# Side-chain swaps in a nanobody against a Leptospiraceae cupin

The target was a Cupin 2 conserved barrel domain protein from Leptospiraceae.

Target sequence: MAAQYYDIQDSRRIFGSEVELMKFLKSLLIKDYKIYEMQNEKGTIVPYHAHAHTETILVLEGVMRLIIEEDIVDIYPGQMVTIQPFAVHMAAFPQESGARFYLLYSERGKQKLFPQQD

Starting nanobody, numbered sequentially along the chain: DVQLVESGGGLVQAGGSLGLSCAASGTLSDIFTMGWYRQAPGKQREMVATSNFLGQTKYADSAKGRFTISRDNAKNTVYLQMNSLKPEDTAVYYCNYRRLSIFGPGEDYWGQGTQVTVSS

Computed backbone of the complex, before any changes:
């Protein structure tokens, strides 16, 4: 049962190959999505926040721990989490290597509640 | 399974220019990021510029406006044009190839490095 505030999907189940994932990511750019590759170290905290846009996070390496409303979920490499608008969430990075991930969203307003990290 | 061959380093006077290149070969992926990192003596390796498979580029603040990364996809080669060089740009410059790991072995691959020395 998917939570009201987020969904978790396995990108390898959705996309049959790297080529299919690559085409999907390129298609998002045509639709004016933002795609950022992020790397956060162990112990980094993204504090609680919310925003008006839908946000998808694809974890590439390491583990991202999310607290979304009242749920605690870990996102593993290959998994995507899609966070619904206005869901209150924070992130932590418990593994020694931290995590590397893609951050995907479409700008639909000027609400910038996430830290912008490169 | 990815090999990187760097070239273009050397000695240059402050205010001068250098071009670096890095050719990638081996088992390449469709989702990747290539880039340049540098390490000065006594300092940690730092990102200088990256170019990903989408054509998006990222620059360190110290490089913005002076350095330009570009890529030739047909040759799997990334270039770094460095202009208005300063003594603080002196470092060993490393090419990096980073592949998406979720569909197979994913790892960072590093070149051997090329020395860039900027004299005052």
């Amino acid at each position: 049962m998917a939570a009201q505030y987020y969904d978790i999907q396995d990108s390898r189940r959705i996309f049959g190959s790297e080529v299919e994932l690559m085409k999907f990511l390129k298609s998002l750019l045509i639709k004016d999505y933002k795609i950022y590759e992020m790397q956060n170290e162990k112990g980094t905290i993204v504090p609680y926040h919310a925003h008006a846009h839908t946000e998808t996070i694809l974890v590439l390496e390491g583990v991202m721990r999310l607290i979304i409303e009242e749920d605690i979920v870990d996102i593993y490499p290959g998994q995507m989490v899609t966070i619904q608008p206005f869901a209150v969430h924070m992130a932590a990075f418990p593994q020694e290597s931290g995590a590397r991930f893609y951050l995907l969203y479409s700008e639909r307003g000027k609400q910038k509640l996430f830290p912008q990290q490169d | 399974d990815v090999q990187l061959v760097e070239s273009g380093g050397g000695l240059v006077q402050a205010g001068g220019s250098l071009g670096l290149s890095c050719a990638a070969s081996g088992t390449l992926s469709d989702i990747f990021t290539m880039g340049w990192y540098r390490q000065a003596p006594g300092k940690q390796r730092e990102m200088v510029a990256t170019s990903n498979f989408l054509g998006q580029t990222k620059y360190a603040d110290s490089a913005k406006g002076r350095f330009t990364i570009s890529r030739d996809n047909a040759k799997n080669t990334v270039y770094l044009q460095m202009n208005s060089l300063k003594p603080e740009d002196t470092a060993v410059y490393y090419c990096n190839y980073r592949r998406l790991s979720i569909f197979g072995p994913g790892e960072d691959y590093w070149g051997q490095g090329t020395q860039v020395t900027v004299s005052s």

All structures and binding effects here came from computation, and none was measured.

## 1. T33D, Q56N and I102S

The nanobody's T33 (CDR1) hydrogen-bonded to target E37, Q56 (CDR2) bonded to the backbone of target I35, and I102 (CDR3) lay against target L21, L58, L60 and G78. With all three swapped, predicted affinity fell sharply and no reliable binding pose emerged. Aspartate may have repelled E37, asparagine may have been too short, or serine may have left a hydrophobic patch uncovered.

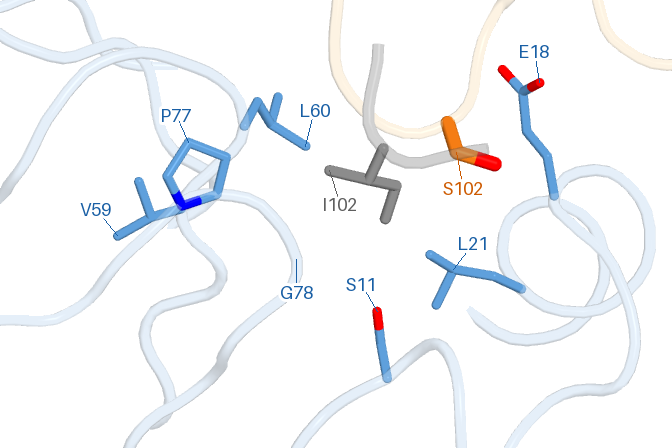
I102S near target L21, L60 and G78, with the old side chain gray, the new one orange and target residues blue. The close-ups each come from a single predicted structure, whose polar contacts are dashed; the discussion ignores those that don't recur across predictions.

## 2. D30Q, I31V and I102R

In CDR1, D30 touched target E18 and M22 and made a backbone hydrogen bond to E18, despite their shared charge. I31 met target E18, L21 and M22, while I102 covered the leucine patch. The variant ranked far lower and could not be placed with confidence. A long, charged arginine among leucines was a plausible cause, though not an isolated one.

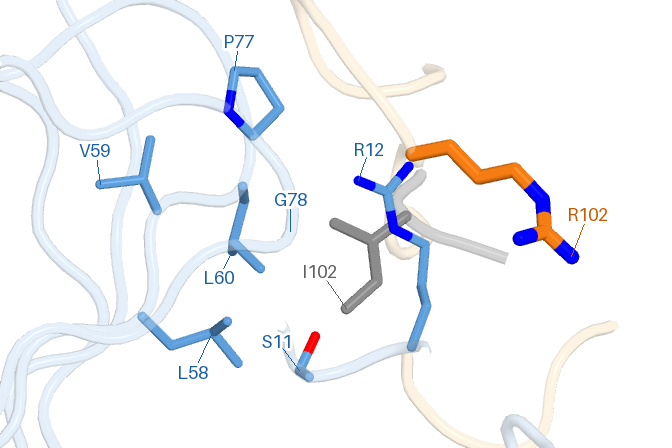
I102R near target L58, L60 and G78, with the variant overlaid on the earlier pose.

## 3. D30Y, R98D and I102N

D30 sat beside target E18, CDR3's R98 lay against the like-charged target R100, and I102 rested on the leucines. These swaps were predicted to be severely damaging, and the pose became uncertain. Removing like-charge pairs was not enough, perhaps because a polar residue again replaced I102.

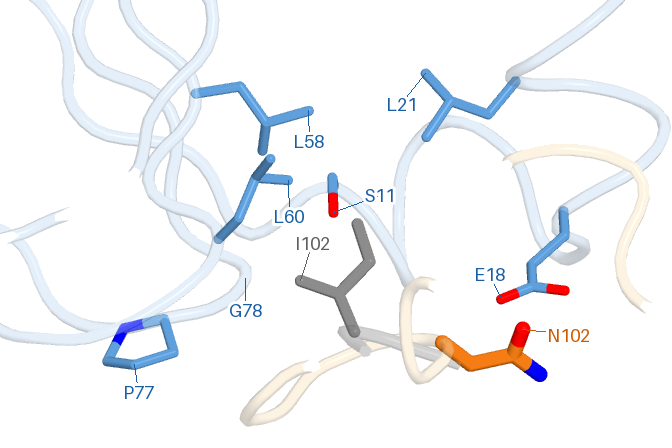
I102N beside target L21, L58, L60 and G78.

## 4. Q56Y

This step changed only Q56, the hydrogen-bonding partner of the target's I35 backbone. Predicted affinity decreased steeply, with no dependable pose. Glutamine's slim, flexible amide probably reached that backbone in a way that a rigid aromatic ring could not.

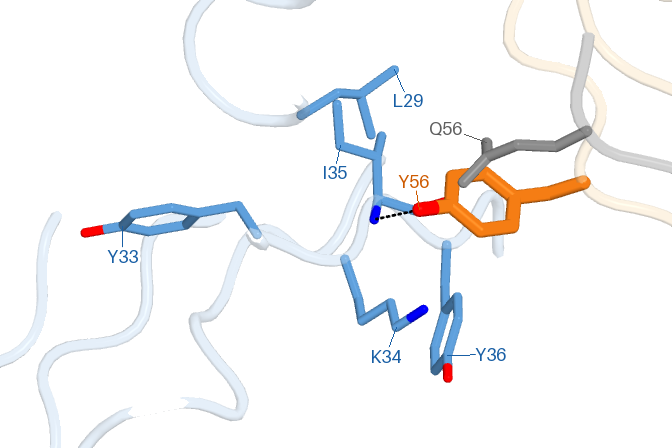
Q56Y near target K34, I35 and Y36.

## 5. L100R

CDR3's L100 only grazed target E18, L60 and Y102. With arginine there, the design ranked lower and its placement was unreliable. Although target glutamates were nearby, so was the target's own R100, and both bulk and charge may have been hard to accommodate.

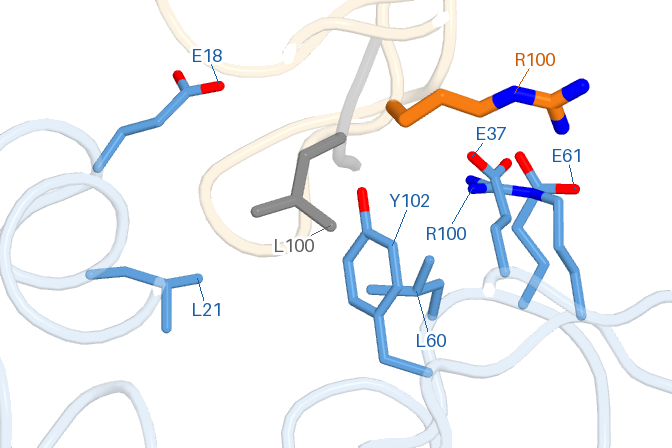
L100R among target E18, L60, E61, R100 and Y102.

## 6. I31Y, F53L and F103L

I31 touched target E18, L21 and M22, and CDR2's F53 lay on target M22, L25 and Y102. CDR3's F103 met target R12, S17, E18 and L21. A large fall in predicted affinity followed, leaving no trustworthy pose. Tyrosine might have crowded the target helix, or leucine might have covered less of it than F53, but the effects could not be separated.

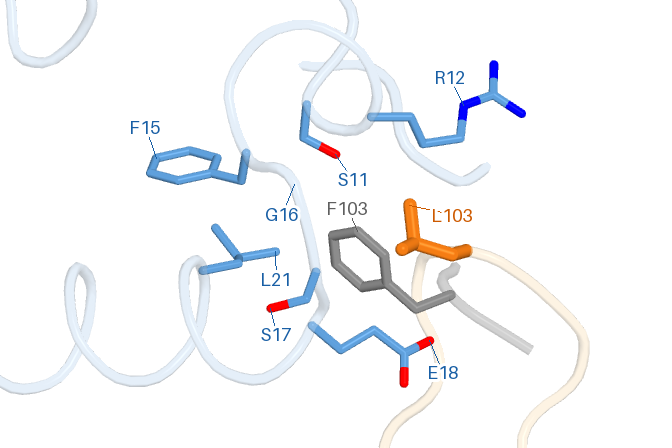
F103L near target R12, S17, E18 and L21.

## 7. S29N, L100A and S101V

CDR1's S29 brushed target E18, L100 made its light contacts, and CDR3's S101 hydrogen-bonded to the backbone of target L60. This combination ranked far below the parent sequence, still the starting design, and its binding mode was unresolved. Valine has no hydroxyl and alanine offers little surface, so either could have loosened CDR3.

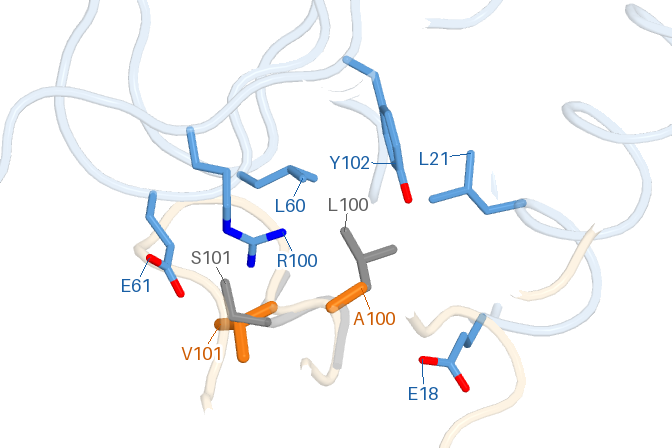
L100A and S101V near target E18, L60 and Y102, superimposed on the earlier pose.

## 8. L100I and I102V

L100 lay at the edge of target L60, while I102 reached target L21, L58, L60 and G78. The pair was predicted to be tolerated, ranking about level, and the parent sequence was kept. I100 settled against L60, V102 retained L60 and G78 but lost the other leucines, and F103 gained target F15. Staying branched and hydrophobic apparently let small gains offset small losses.

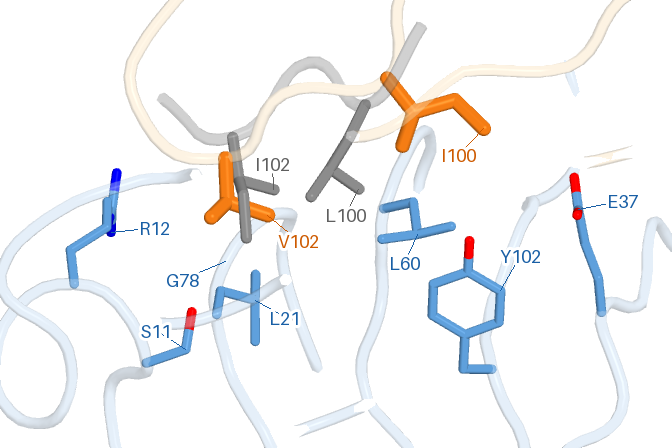
L100I and I102V near target L21, L60, G78 and Y102.

## 9. S29I, L54Y and I102P

S29 was marginally in touch with target E18, CDR2's L54 nestled against target K26, L29 and I35, and I102 occupied the leucine patch. Predicted affinity dropped heavily, and no convincing complex was modelled. Tyrosine may have been too large for L54's site, or proline may have distorted CDR3.

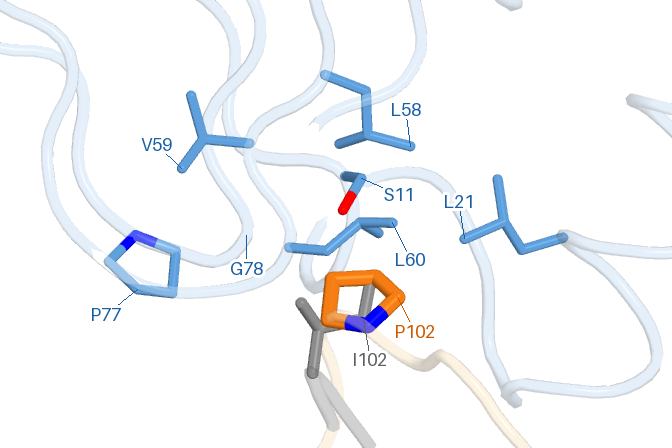
I102P near target L21, L58, L60 and G78.

## 10. D30P and T33V

D30 held its backbone bond to target E18 while placing an acid beside it, and T33 hydrogen-bonded to target E37. Predicted affinity increased, and this variant became the parent sequence.

P30 rested on target E18, V19 and M22, whereas V33 only skimmed target E37 and R100. Both original hydrogen bonds went, as did the contacts of I31 and F103 with target L21, but I102 gained a backbone bond to E18. Trading charge repulsion for a nonpolar ring against the helix was a likely benefit, although neither swap was tested alone.

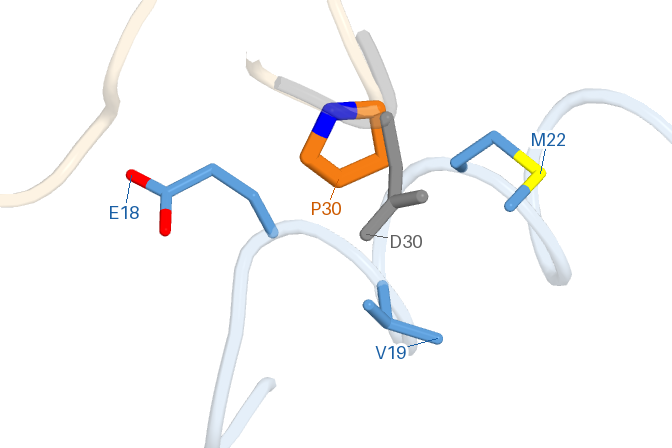
D30P against target E18, V19 and M22.

## 11. P105G

P105 in CDR3 had only a faint contact with target E61. The swap was predicted to be advantageous and was carried forward. G105 made no lasting contact with the target, so contacts did not explain the gain. Releasing proline's backbone constraint may have let the loop settle better.

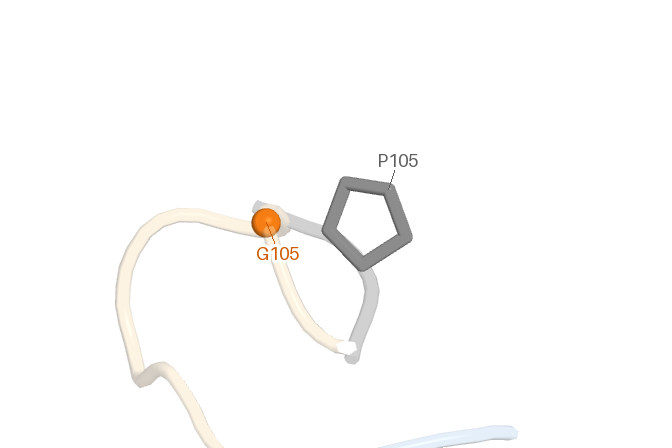
P105G, with no target residue close enough to be drawn.

## 12. L100Y

In the updated parent sequence, L100 sat against target L60. Tyrosine ranked lower, even though it touched target L60, E61 and R100 and hydrogen-bonded to R100. Elsewhere, I31 regained target L21 and I102 picked up target S17, but F103 lost target S17 and E18. The larger ring may have shifted CDR3 at a cost that its new contacts did not repay.

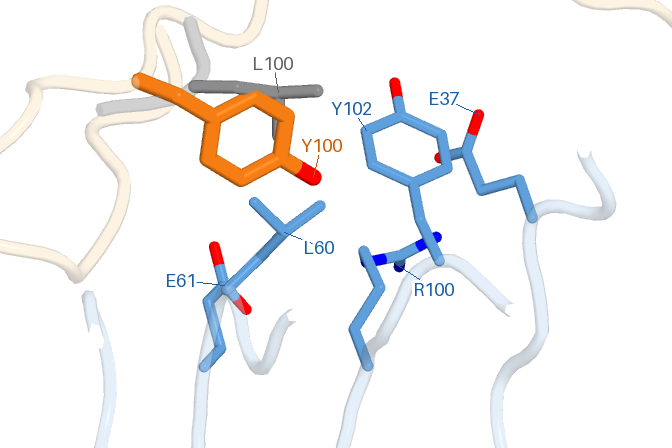
L100Y near target L60, E61 and R100.

## 13. S29A, I102V and F103Y

S29 grazed target E18, and I102 touched target R12 and L21 while bonding to E18 through its backbone. F103 lay along target R12, G16, S17 and E18. Predicted affinity decreased with these swaps.

A29 stayed peripheral, and Y103 added hydrogen bonds to the backbone of target S11 and F15. V102 met target R12, L60 and G78 but no longer bonded to E18. That loss may have outweighed the new bonds, though the cause was not isolated.

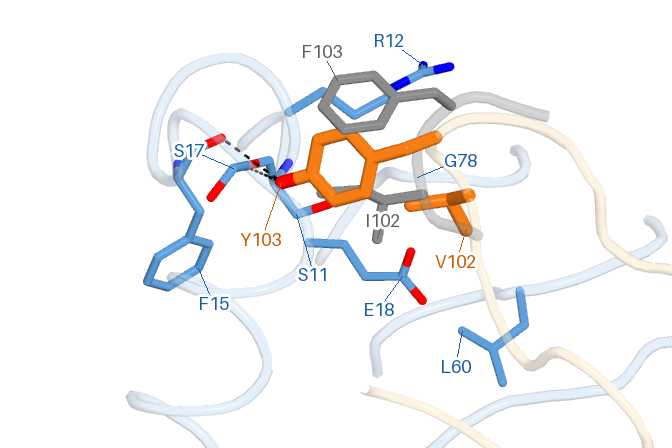
F103Y and I102V near target S11, R12, F15, E18 and L60.

## 14. V33K and L100G

V33 made slight contact with target E37, and L100 leaned on target L60. The result ranked far lower. K33 did form a salt bridge with E37, but the nanobody's K58 lost its bond to the E37 backbone, and I102 lost its bond to target E18. G100 hardly reached the target. Lysine may have disturbed its neighbours, or glycine may have left CDR3 unsupported.

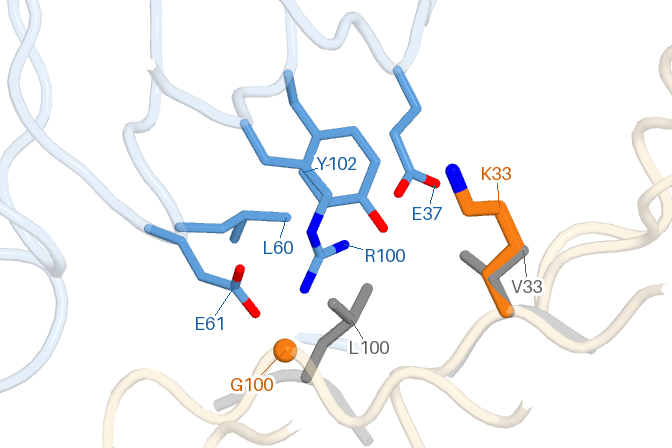
V33K and L100G near target E37, L60 and R100.

## 15. F103V

F103 spread over target R12, G16, S17 and E18. Shrinking it left predicted affinity essentially unchanged, and the swap was not adopted at this step. V103 kept only R12, and R98 lost target R100. However, I102 gained target S17 and a backbone bond to target S11, while G105 bonded backbone to backbone with target L60. The loop seemed able to compensate for the missing ring.

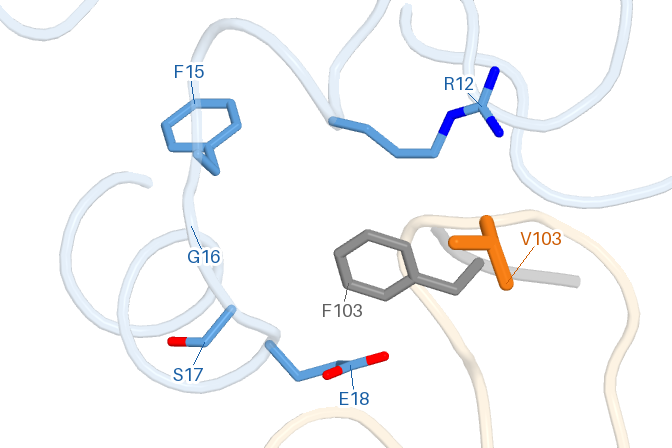
F103V beside target R12, G16, S17 and E18.

## 16. L54P and S101M

L54 contacted target L25, K26, L29 and I35, and S101 now hydrogen-bonded to target E18. Replacing both was predicted to be highly damaging, and the pose could not be established. Proline could have bent CDR2 away from its hydrophobic site, while methionine could not reproduce serine's hydroxyl bond.

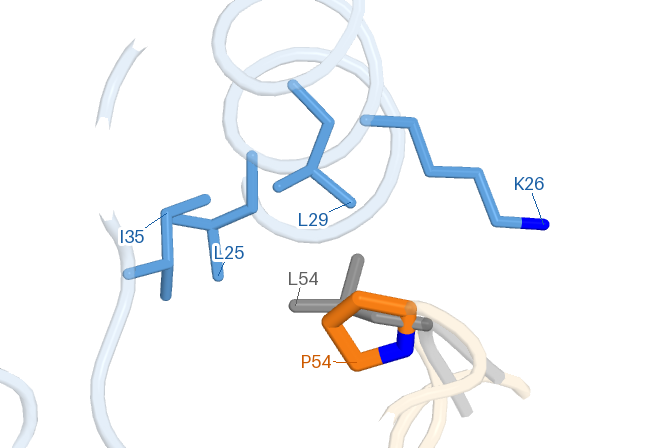
L54P near target L25, K26, L29 and I35, with the variant laid over the earlier pose.

## 17. R99K and L100P

CDR3's R99 had no persistent target contact, and L100 touched target L60. Predicted affinity fell. K99 also stayed clear of the target and P100 kept L60, but S101 and I102 both lost their hydrogen bonds to target E18, while S29 gained one. Proline's restricted backbone probably rearranged the loop, although a role for K99 was not excluded.

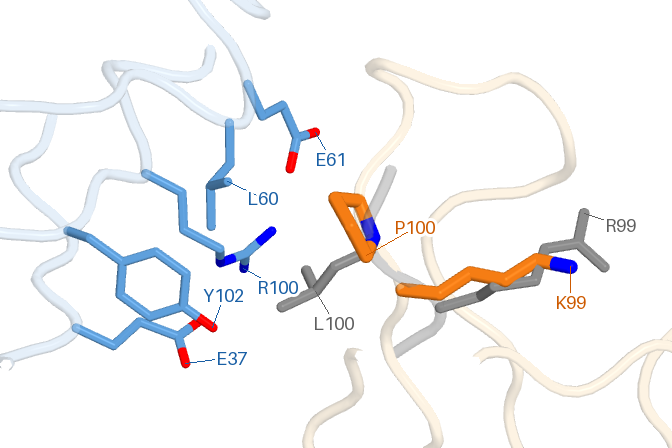
R99K and L100P, shown with target L60, E61 and R100.

## 18. S29G, I31L and F103V

S29 brushed target E18, I31 rested on target E18 and M22, and F103 covered target R12 and G16 through E18. Predicted affinity rose, making this the new parent sequence.

G29 had no steady contact and V103 touched only R12, but L31 extended to target L60. F53 also reached L60, N52 met target E37, and K58 formed a salt bridge with E37. S101 lost its E18 bond, and R98 lost close contact with target R100. Since F103V alone had been neutral, the gain probably involved leucine's different shape, glycine's flexibility or their combination with valine.

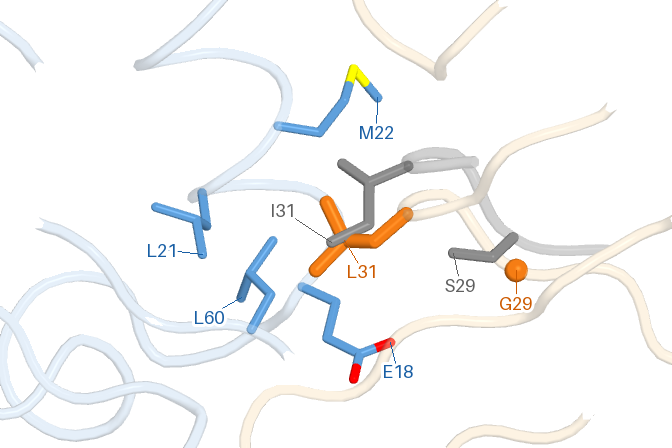
S29G and I31L near target E18, L21, M22 and L60.

## 19. Q56F, R98E and V103Y

Q56 still bonded to the target's I35 backbone, R98 formed a salt bridge with target E61 near target R100, and V103 touched target R12. The variant ranked far lower, without a credible pose. As in step 4, an aromatic ring replaced glutamine's amide, and glutamate at 98 may also have repelled E61.

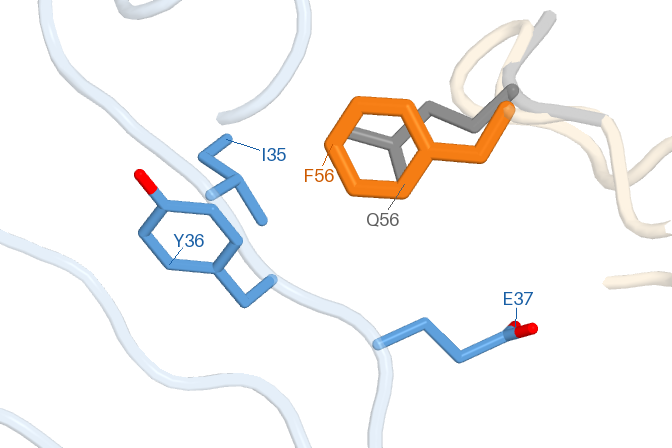
Q56F near target I35, Y36 and E37, overlaid on the earlier pose.

## The resulting design and what the target favored

The step 18 design was the overall best, carrying S29G, D30P, I31L, T33V, F103V and P105G. It ranked far above the start, with a confidently predicted interface.

Its sequence: DVQLVESGGGLVQAGGSLGLSCAASGTLGPLFVMGWYRQAPGKQREMVATSNFLGQTKYADSAKGRFTISRDNAKNTVYLQMNSLKPEDTAVYYCNYRRLSIVGGGEDYWGQGTQVTVSS

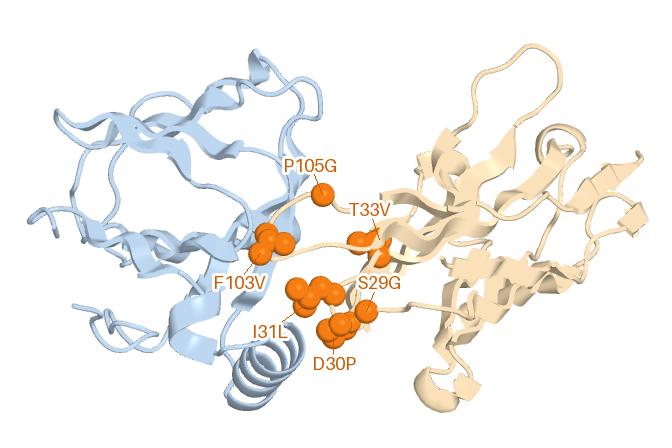
The final complex, with the target pale blue, the nanobody pale orange and side chains that differed from the start as orange spheres.

The predictions favored nonpolar cover for the target helix spanning E18 to L29 and for nearby L60, supplied by the nanobody's P30, L31, F53 and L54. Around it, they favored well-placed polar partners: Q56 for the target's I35 backbone, N52 and K58 for target E37, and R98 for target E61. Of these, only Q56 was swapped alone.

In CDR3, medium aliphatic side chains suited positions 100 and 102, position 103 did not need a ring, and glycine beat proline at 105. The clearest swaps to avoid were tyrosine at 56 and arginine or tyrosine at 100. Polar residues at 102 and replacements of L54 or S101 also fared badly, though only in combinations. An added hydrogen bond or salt bridge did not ensure higher predicted affinity when neighbouring contacts were lost.